Target, the Rpo8 subunit of DNA-directed RNA polymerase from Thermoprotei: MSIKVGPNNVVYEGVVKNVEKSLIPQVLIVTVESPDIKTTFDIHKMLKNFEVNDRVRITISKVRPNFKEGVDLVMKGYIVSKKVGEGIYKLIISLWGFLLIVESKSDAIYNLFDYMDEIYFKVEVI

Starting antibody Fv, with heavy and light chains each numbered sequentially: VH: EVQLVESGGVLVKPGGSLKLSCAASGFISSMDLESWVRQTPEKRLEWVATINKKGTPPYYTDDVKGRFTVSRDNARNNLFLQMSHLRSEDTGIYYCSRTAFIEPKYFWGRGTTLTVSS VL: DIQMTQSPTSLSVSVGETVTITCRISENIGWLVAWYQQKEGKSPQLLVYALFILADGVPSRFSGSGSGTQYSLKINSLQSEDFGNYYCQHMIITSWTFGGGTKVEIK

This is the structural model for those sequences.
């Protein structure tokens, strides 16, 4: 498992498996697959910094992360729902109104964050 | 603190051309979206165009496509709106605005007034 | 073609009253909704974004809500500084990104 858990953040790697148009114009739905973690999020197409099959590093952090200006995707958000079912730990996050869903077989990410925690979501192409 | 200041609004005859400017003080991230929004005399707010610092192709509202061009001078942090074939319905207060996604904020300038009238 | 319809066009109310402004949109836009306040002679100021998150410095008497095709801004116990114009916005989508506005004025 490539997940790294700190006191204020989690970091994991994945592959961009899908980028598709949503029902909302100019908004894309992105799927990133990692071992035991599935990350699905909406973004405005003007903000996309990756392509299908890119490897990415995802950071979800309670504190503002370092990032490469002009390169990394970084957005602030809020934990709006936490759910557990069928052995899957699910976080639902609002990023400026865009939806981010993190589904994990491990409770490590789930346990770090509480309802209405402010977080930063970062996507780096590696 | 980011400040946005628009300039260039004047009285122009129908069919005329004009370039509006927006000067930004402070840092503009490549993740920010910058827009022109106009307010009609009837107080309606209408989005006009959106651009980013990265060079992604801009977006325009349908009724200005082919007549207006939004652009940036990244070195000087200036946003521009080049307008041609102006019509009376283009009359209004033109604001530049900035949406910052890292720290959720909307920044609006004070506006510059364009009047299109014979 | 996405339409945003804001109602009412105007309200005449007294300080202390509760005000609700409604914005209808022709398609479900999820949480990509913002609300603005504009005072006479000033540029619009953000009140609420991401459906229900208050912008910095906005009093808790303001709240946003909604789902599907209907969204609302509520002002509990309206204060004298709350008179002005209010606009809903679909945060990202082009053309007709703003509602038509609601003027809130003293009775």
């Amino acid at each position: 498992m490539s997940i790294k858990v700190g006191p204020n953040n989690v970091v994991y790697e994945g592959v961009v498996k899908n980028v598709e148009k949503s029902l909302i114009p100019q908004v894309l739905i992105v799927t990133v697959e990692s071992p035991d973690i599935k990350t699905t999020f909406d973004i405005h197409k003007m903000l996309k910094n990756f392509e299908v099959n890119d490897r990415v590093r995802i950071t979800i952090s309670k504190v503002r992360p370092n990032f490469k200006e002009g390169v990394d995707l970084v957005m602030k958000g809020y934990i709006v729902s936490k759910k557990v079912g069928e052995g899957i730990y699910k976080l639902i996050i609002s990023l400026w109104g865009f939806l981010l869903i993190v589904e994990s077989k491990s409770d490590a990410i789930y346990n770090l964050f509480d309802y209405m925690d402010e977080i930063y979501f970062k996507v780096e192409v590696i | 603190e980011v400040q946005l200041v628009e300039s260039g609004g004047v009285l122009v005859k129908p069919g005329g051309s004009l370039k509006l400017s927006c000067a930004a003080s402070g840092f503009i991230s490549s993740m920010d979206l910058e827009s022109w929004v106009r307010q009609t005399p009837e107080k309606r707010l209408e989005w006009v165009a959106t651009i980013n610092k990265k060079g992604t192709p801009p977006y325009y509202t349908d009724d200005v496509k082919g007549r207006f061009t939004v652009s940036r001078d990244n070195a000087r942090n200036n946003l521009f709106l080049q307008m041609s074939h102006l019509r009376s319905e283009d009359t209004g207060i033109y604001y530049c605005s900035r949406t910052a996604f890292i720290e959720p904020k909307y920044f609006w300038g004070r506006g510059t007034t364009l009047t299109v009238s014979s | 073609d996405i339409q945003m319809t804001q109602s009412p066009t105007s309200l005449s109310v007294s300080v202390g009253e509760t005000v609700t402004i409604t914005c209808r949109i022709s398609e479900n836009i999820g949480w990509l909704v913002a609300w603005y306040q504009q005072k006479e002679g000033k540029s619009p100021q953000l009140l609420v974004y991401a459906l229900f998150i208050l912008a910095d410095g906005v009093p808790s008497r303001f709240s946003g809500s909604g789902s599907g095709t209907q969204y609302s801004l509520k002002i509990n116990s309206l204060q004298s500084e709350d008179f002005g114009n209010y606009y809903c916005q679909h945060m990202i989508i082009t053309s007709w990104t703003f509602g038509g506005g609601t003027k809130v004025e003293i009775k």

The target site spans strands, loops and a short helical piece. It offers hydrophobic side chains, including M46, L47, V74, V80, W96 and F98, alongside charged R64, E69 and K76. All structures and binding effects here are computed, and none is measured. Each candidate is built on and compared with the parent, the best design so far.

Q: Light F52, in CDR-L2, grazes target V80 and M116. Does light F52Y raise predicted binding?

A: It doesn't; it lowers it. Y52 brushes only V80. The added hydroxyl may suit these nonpolar neighbours poorly, though such faint contacts explain little.

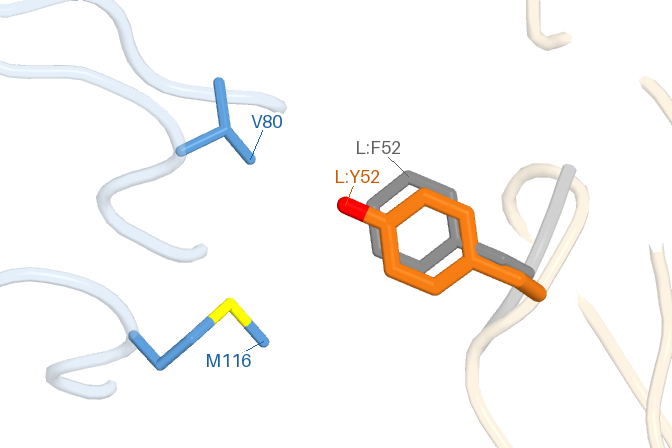
Light F52Y near target V80 and M116, with the old side chain gray, the new one orange and target residues blue. Each close-up shows one of several predicted models, with close polar atoms joined by dashes; some don't hold up in repeat predictions, and the text doesn't count them.

Q: Light Y49, in the framework, rests against target W96. Would a light Y49S variant lose grip?

A: Yes, its modelled grip loosens. S49 still reaches W96, but heavy T99 loses that contact and packing on target M46 and I24 thins. Serine probably cannot replace the ring's broad surface.

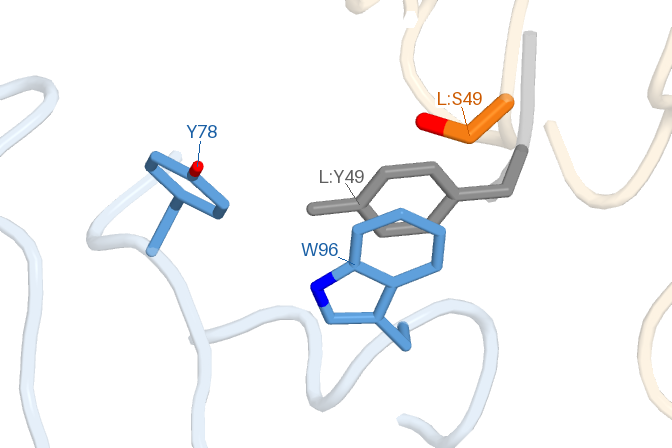
Light Y49S with target Y78 and W96.

Q: Light I29, in CDR-L1, just reaches target I24. Does light I29L weaken or strengthen the association?

A: Neither, in the prediction, so the parent stays. L29 sits more snugly against I24, but exchanging such similar side chains apparently matters little.

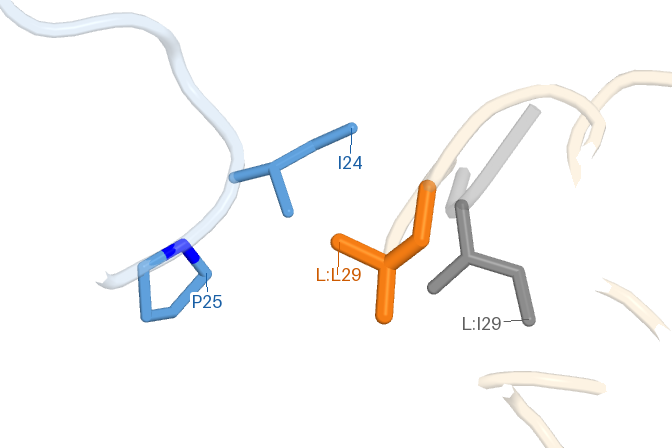
Light I29L with target I24 and P25.

Q: Heavy F101, in CDR-H3, lies against target L47, M75 and W96 and makes a backbone hydrogen bond with K76. Light W31 covers target V80, S94 and G97, and light I53 meets Y78. Does heavy F101E + light W31T + light I53Q raise binding?

A: It doesn't; predicted binding falls sharply, and no reliable pose emerges. Replacing three hydrophobic contacts with polar groups is a plausible cause, but no single edit can be blamed.

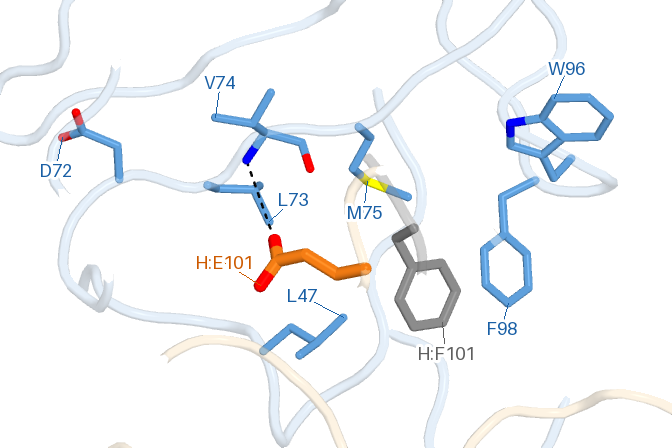
Heavy F101E with target residues including L47, M75 and W96.

Q: Heavy S29 hydrogen-bonds to target E69, heavy N52 to the target M46 backbone, and light I92 touches target F98. Would heavy S29A + heavy N52G + light I92K lose grip?

A: Yes, the expected loss is large, and the binder's placement is uncertain. Two hydrogen-bonding side chains disappear while a charge arrives at a hydrophobic contact; any of these could contribute.

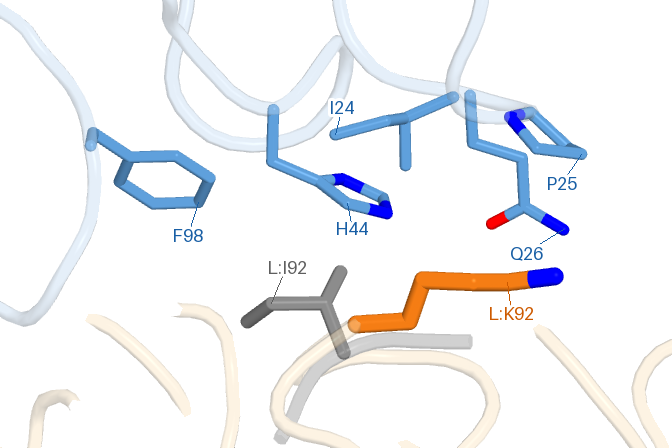
Light I92K with target I24, P25, Q26, H44 and F98.

Q: Heavy M31 contacts target L73 and V74, heavy T56 meets M46, and heavy I102 meets F67 and V74. Does heavy M31N + heavy T56N + heavy I102V weaken or strengthen the association?

A: The prediction is that it weakens it. N31 hydrogen-bonds to the target D72 backbone, N56 keeps M46, and V102 adds Y120, while heavy T50 leaves M46. Reduced hydrophobic bulk may outweigh the new bond.

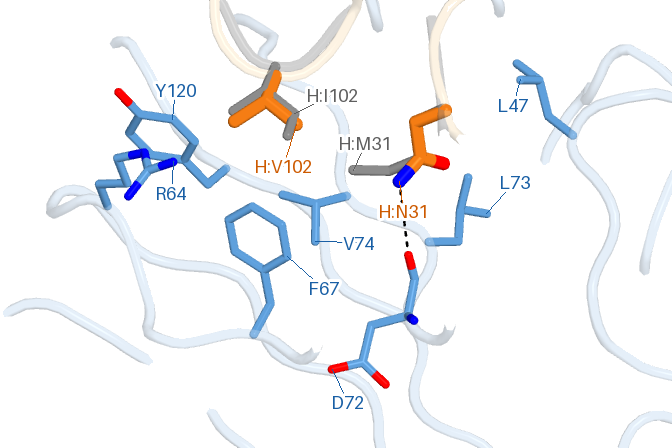
Heavy I102V and M31N with target residues including F67, D72, V74 and Y120.

Q: Heavy S30 hydrogen-bonds to target E69 and G70, while heavy F101 and light A50 both touch target W96. Does heavy S30K + heavy F101T + light A50S raise binding?

A: It doesn't; computed binding drops steeply. K30 lands near the like-charged target R64. T101 keeps L47 but trades its other contacts for a backbone hydrogen bond to W96, and S50 bonds to target S94 and G97. Repulsion and lost aromatic packing probably outweigh these bonds.

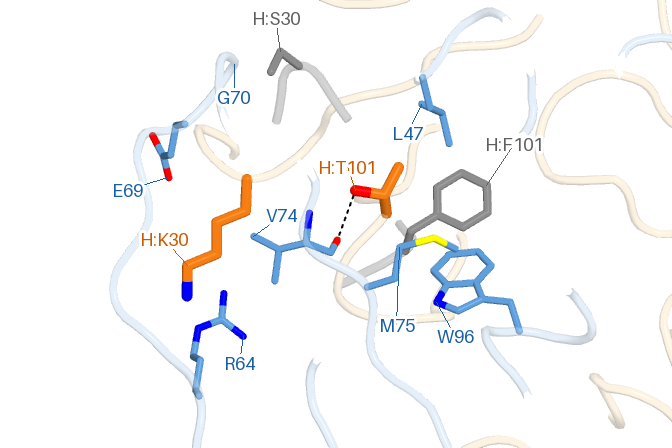
Heavy F101T and S30K with target residues including L47, R64, E69 and W96.

Q: Heavy M31 contacts target L73 and V74. Heavy E103 forms salt bridges with target R64 and K76 and a hydrogen bond to Y120, and light T94 touches target Q26. Would heavy M31W + heavy E103W + light T94L lose grip?

A: Yes, its predicted grip loosens greatly, with no dependable docking. Two tryptophans may crowd the interface, and the salt bridges can no longer form.

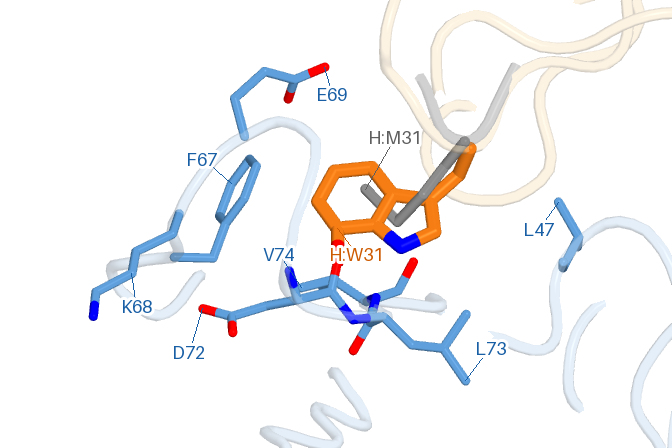
Heavy M31W with target residues including D72, L73 and V74.

Q: Heavy K54 skims target K48, N49 and G70, and heavy Y106 leans on target W96. Does heavy K54P + heavy Y106L weaken or strengthen the association?

A: Neither, as modelled, and the parent stays. Both new residues lack steady target contact, but light F52 settles against target M116 and light I93 against F98, perhaps compensating.

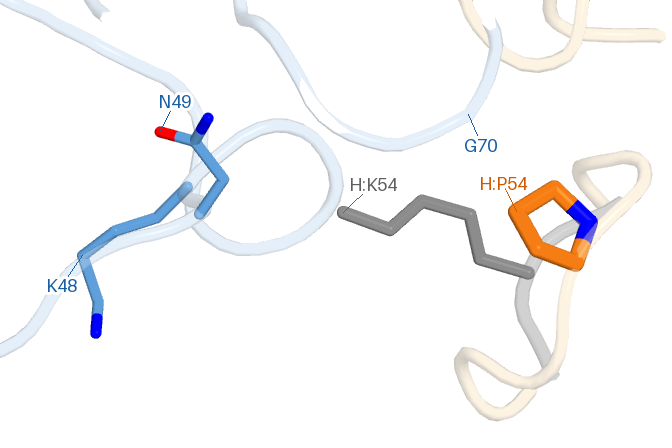
Heavy K54P with target K48, N49 and G70.

Q: Heavy Y59 lies along target Q26, K45 and M46, heavy E103 pairs with R64 and K76, and light I92 touches F98. Does heavy Y59F + heavy E103G + light I92V raise binding?

A: It doesn't; predicted binding is far lower and the pose is unresolved. Losing the glutamate's charge is the most drastic chemical change, though its effect is not isolated.

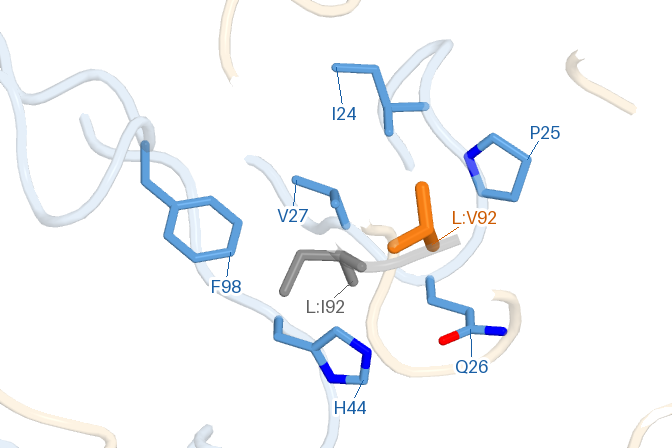
Light I92V, laid onto the parent's pose, with target residues including I24, Q26 and F98.

Q: Heavy T50, in CDR-H2, sits against target M46, while light I93 has no stable target contact. Would heavy T50W + light I93M lose grip?

A: Yes, its computed grip loosens. W50 only grazes M46, and M93 remains unengaged. The large ring may fit poorly where threonine sits.

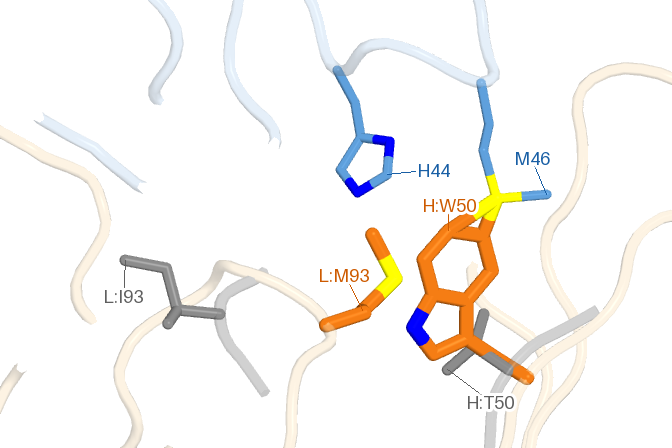
Light I93M and heavy T50W with target H44 and M46, the old binder laid onto the new pose.

Q: Heavy L33, in CDR-H1, nestles against target M46 and L47. Does heavy L33R weaken or strengthen the association?

A: It weakens it severely in the prediction, leaving no trustworthy pose. This lone edit suggests that the hydrophobic patch cannot accommodate a long, charged side chain.

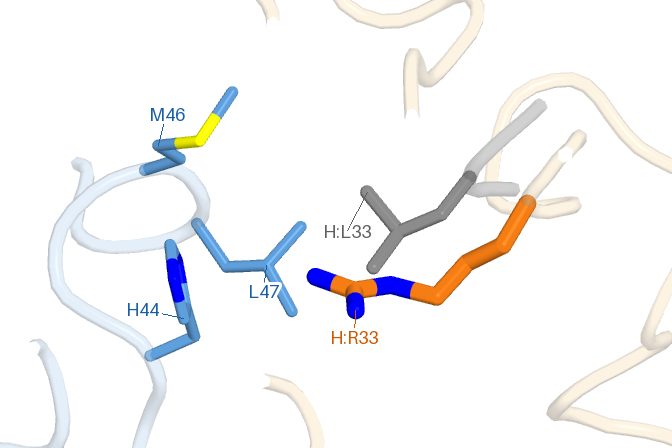
Heavy L33R with target H44, M46 and L47.

Q: Heavy Y59, in CDR-H2, spans target Q26, K45 and M46. Does heavy Y59M raise binding?

A: It doesn't; predicted binding is flat, so the parent stays. M59 gives up K45 but holds Q26 and M46, suggesting that the ring is dispensable.

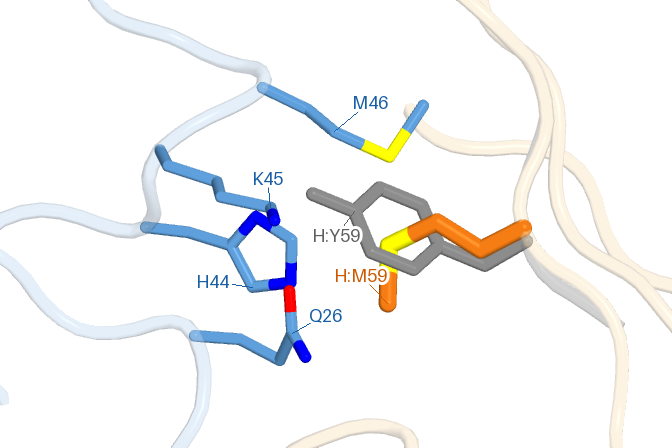
Heavy Y59M with target Q26, H44, K45 and M46.

Q: Heavy Y106, in CDR-H3, leans on target W96. Would a heavy Y106E variant lose grip?

A: No, its modelled grip tightens, and it becomes the parent. E106 still touches W96, light F52 gains packing with target M116, and heavy E103 loses its bridge to R64. These contacts don't readily explain the gain.

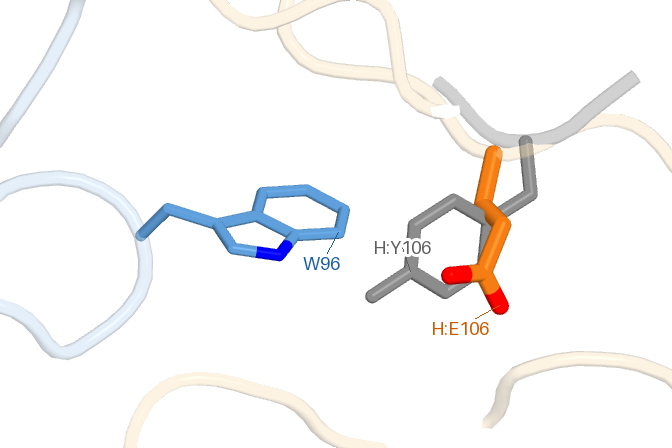
Heavy Y106E with target W96.

Q: Heavy P104 presses against target K76 and W96, and light M91, in CDR-L3, also meets W96. Does heavy P104G + light M91F weaken or strengthen the association?

A: It is predicted to strengthen it, and both edits carry forward. G104 barely reaches its old partners, while F91 lies against W96. Aromatic packing or a more flexible CDR-H3 could be responsible.

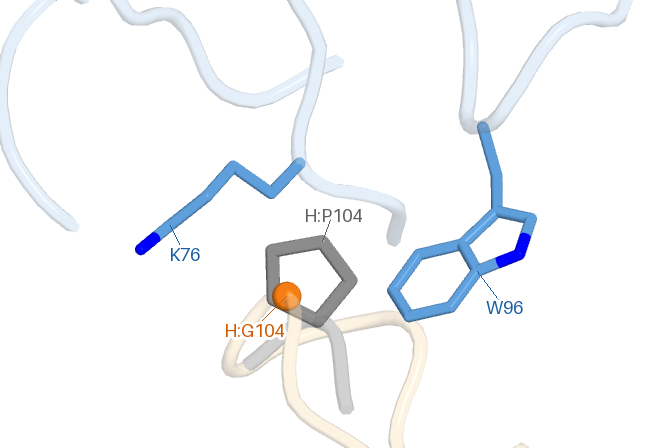
Heavy P104G with target K76 and W96.

Q: In this parent, heavy M31 contacts target L47 and L73, heavy T99 meets W96, and light I92 meets I24. Does heavy M31N + heavy T99I + light I92P raise binding?

A: It does, by prediction, and all three edits are kept. N31 hydrogen-bonds to the backbone of target D72 and V74, I99 offers W96 a more hydrophobic partner, and P92 contacts target Q26, V27 and H44. M31N also appears in an earlier, weaker candidate, so its value may depend on the accompanying edits.

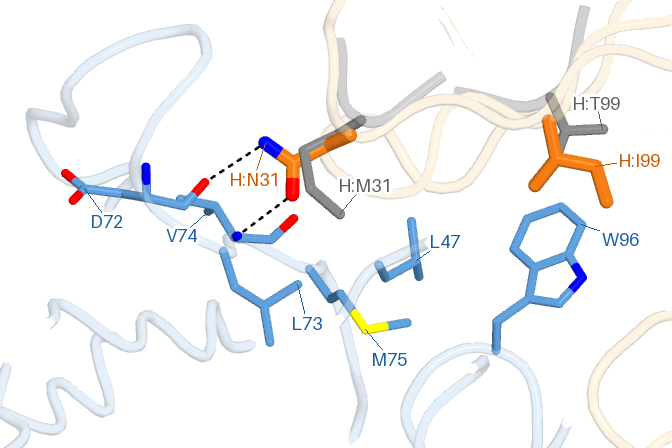
Heavy M31N and T99I with target residues including D72, V74 and W96.

This candidate is the best overall, with a confidently modelled interface and far better predicted binding than the start. It carries heavy M31N + T99I + P104G + Y106E and light M91F + I92P.

Final design: VH: EVQLVESGGVLVKPGGSLKLSCAASGFISSNDLESWVRQTPEKRLEWVATINKKGTPPYYTDDVKGRFTVSRDNARNNLFLQMSHLRSEDTGIYYCSRIAFIEGKEFWGRGTTLTVSS VL: DIQMTQSPTSLSVSVGETVTITCRISENIGWLVAWYQQKEGKSPQLLVYALFILADGVPSRFSGSGSGTQYSLKINSLQSEDFGNYYCQHFPITSWTFGGGTKVEIK

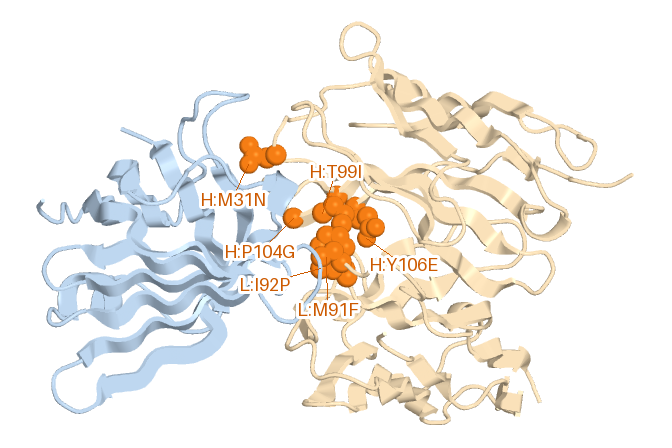
The final complex, with the target pale blue, the binder pale orange and side chains that differ from the start as orange spheres.

The predictions favor hydrophobic cover around target W96, supplied by heavy I99 and F101 and light Y49, although heavy 106 does better with glutamate. Light W31 covers the target V80 patch, and light F91 ends up against target F98. Target M46 and L47 suit a compact nonpolar residue such as heavy L33.

Polar partners belong elsewhere in the modelled interface: heavy S29 and S30 at target E69, heavy N31 and N52 at exposed target backbone, and heavy E103 beside target R64 and K76, where its R64 salt bridge is present in the final model.

The clearest edits to avoid are arginine at heavy 33, serine at light 49 and tyrosine at light 52. The predictions also disfavor replacing heavy F101 or E103, or putting lysine near target R64, though that evidence comes only from combined edits.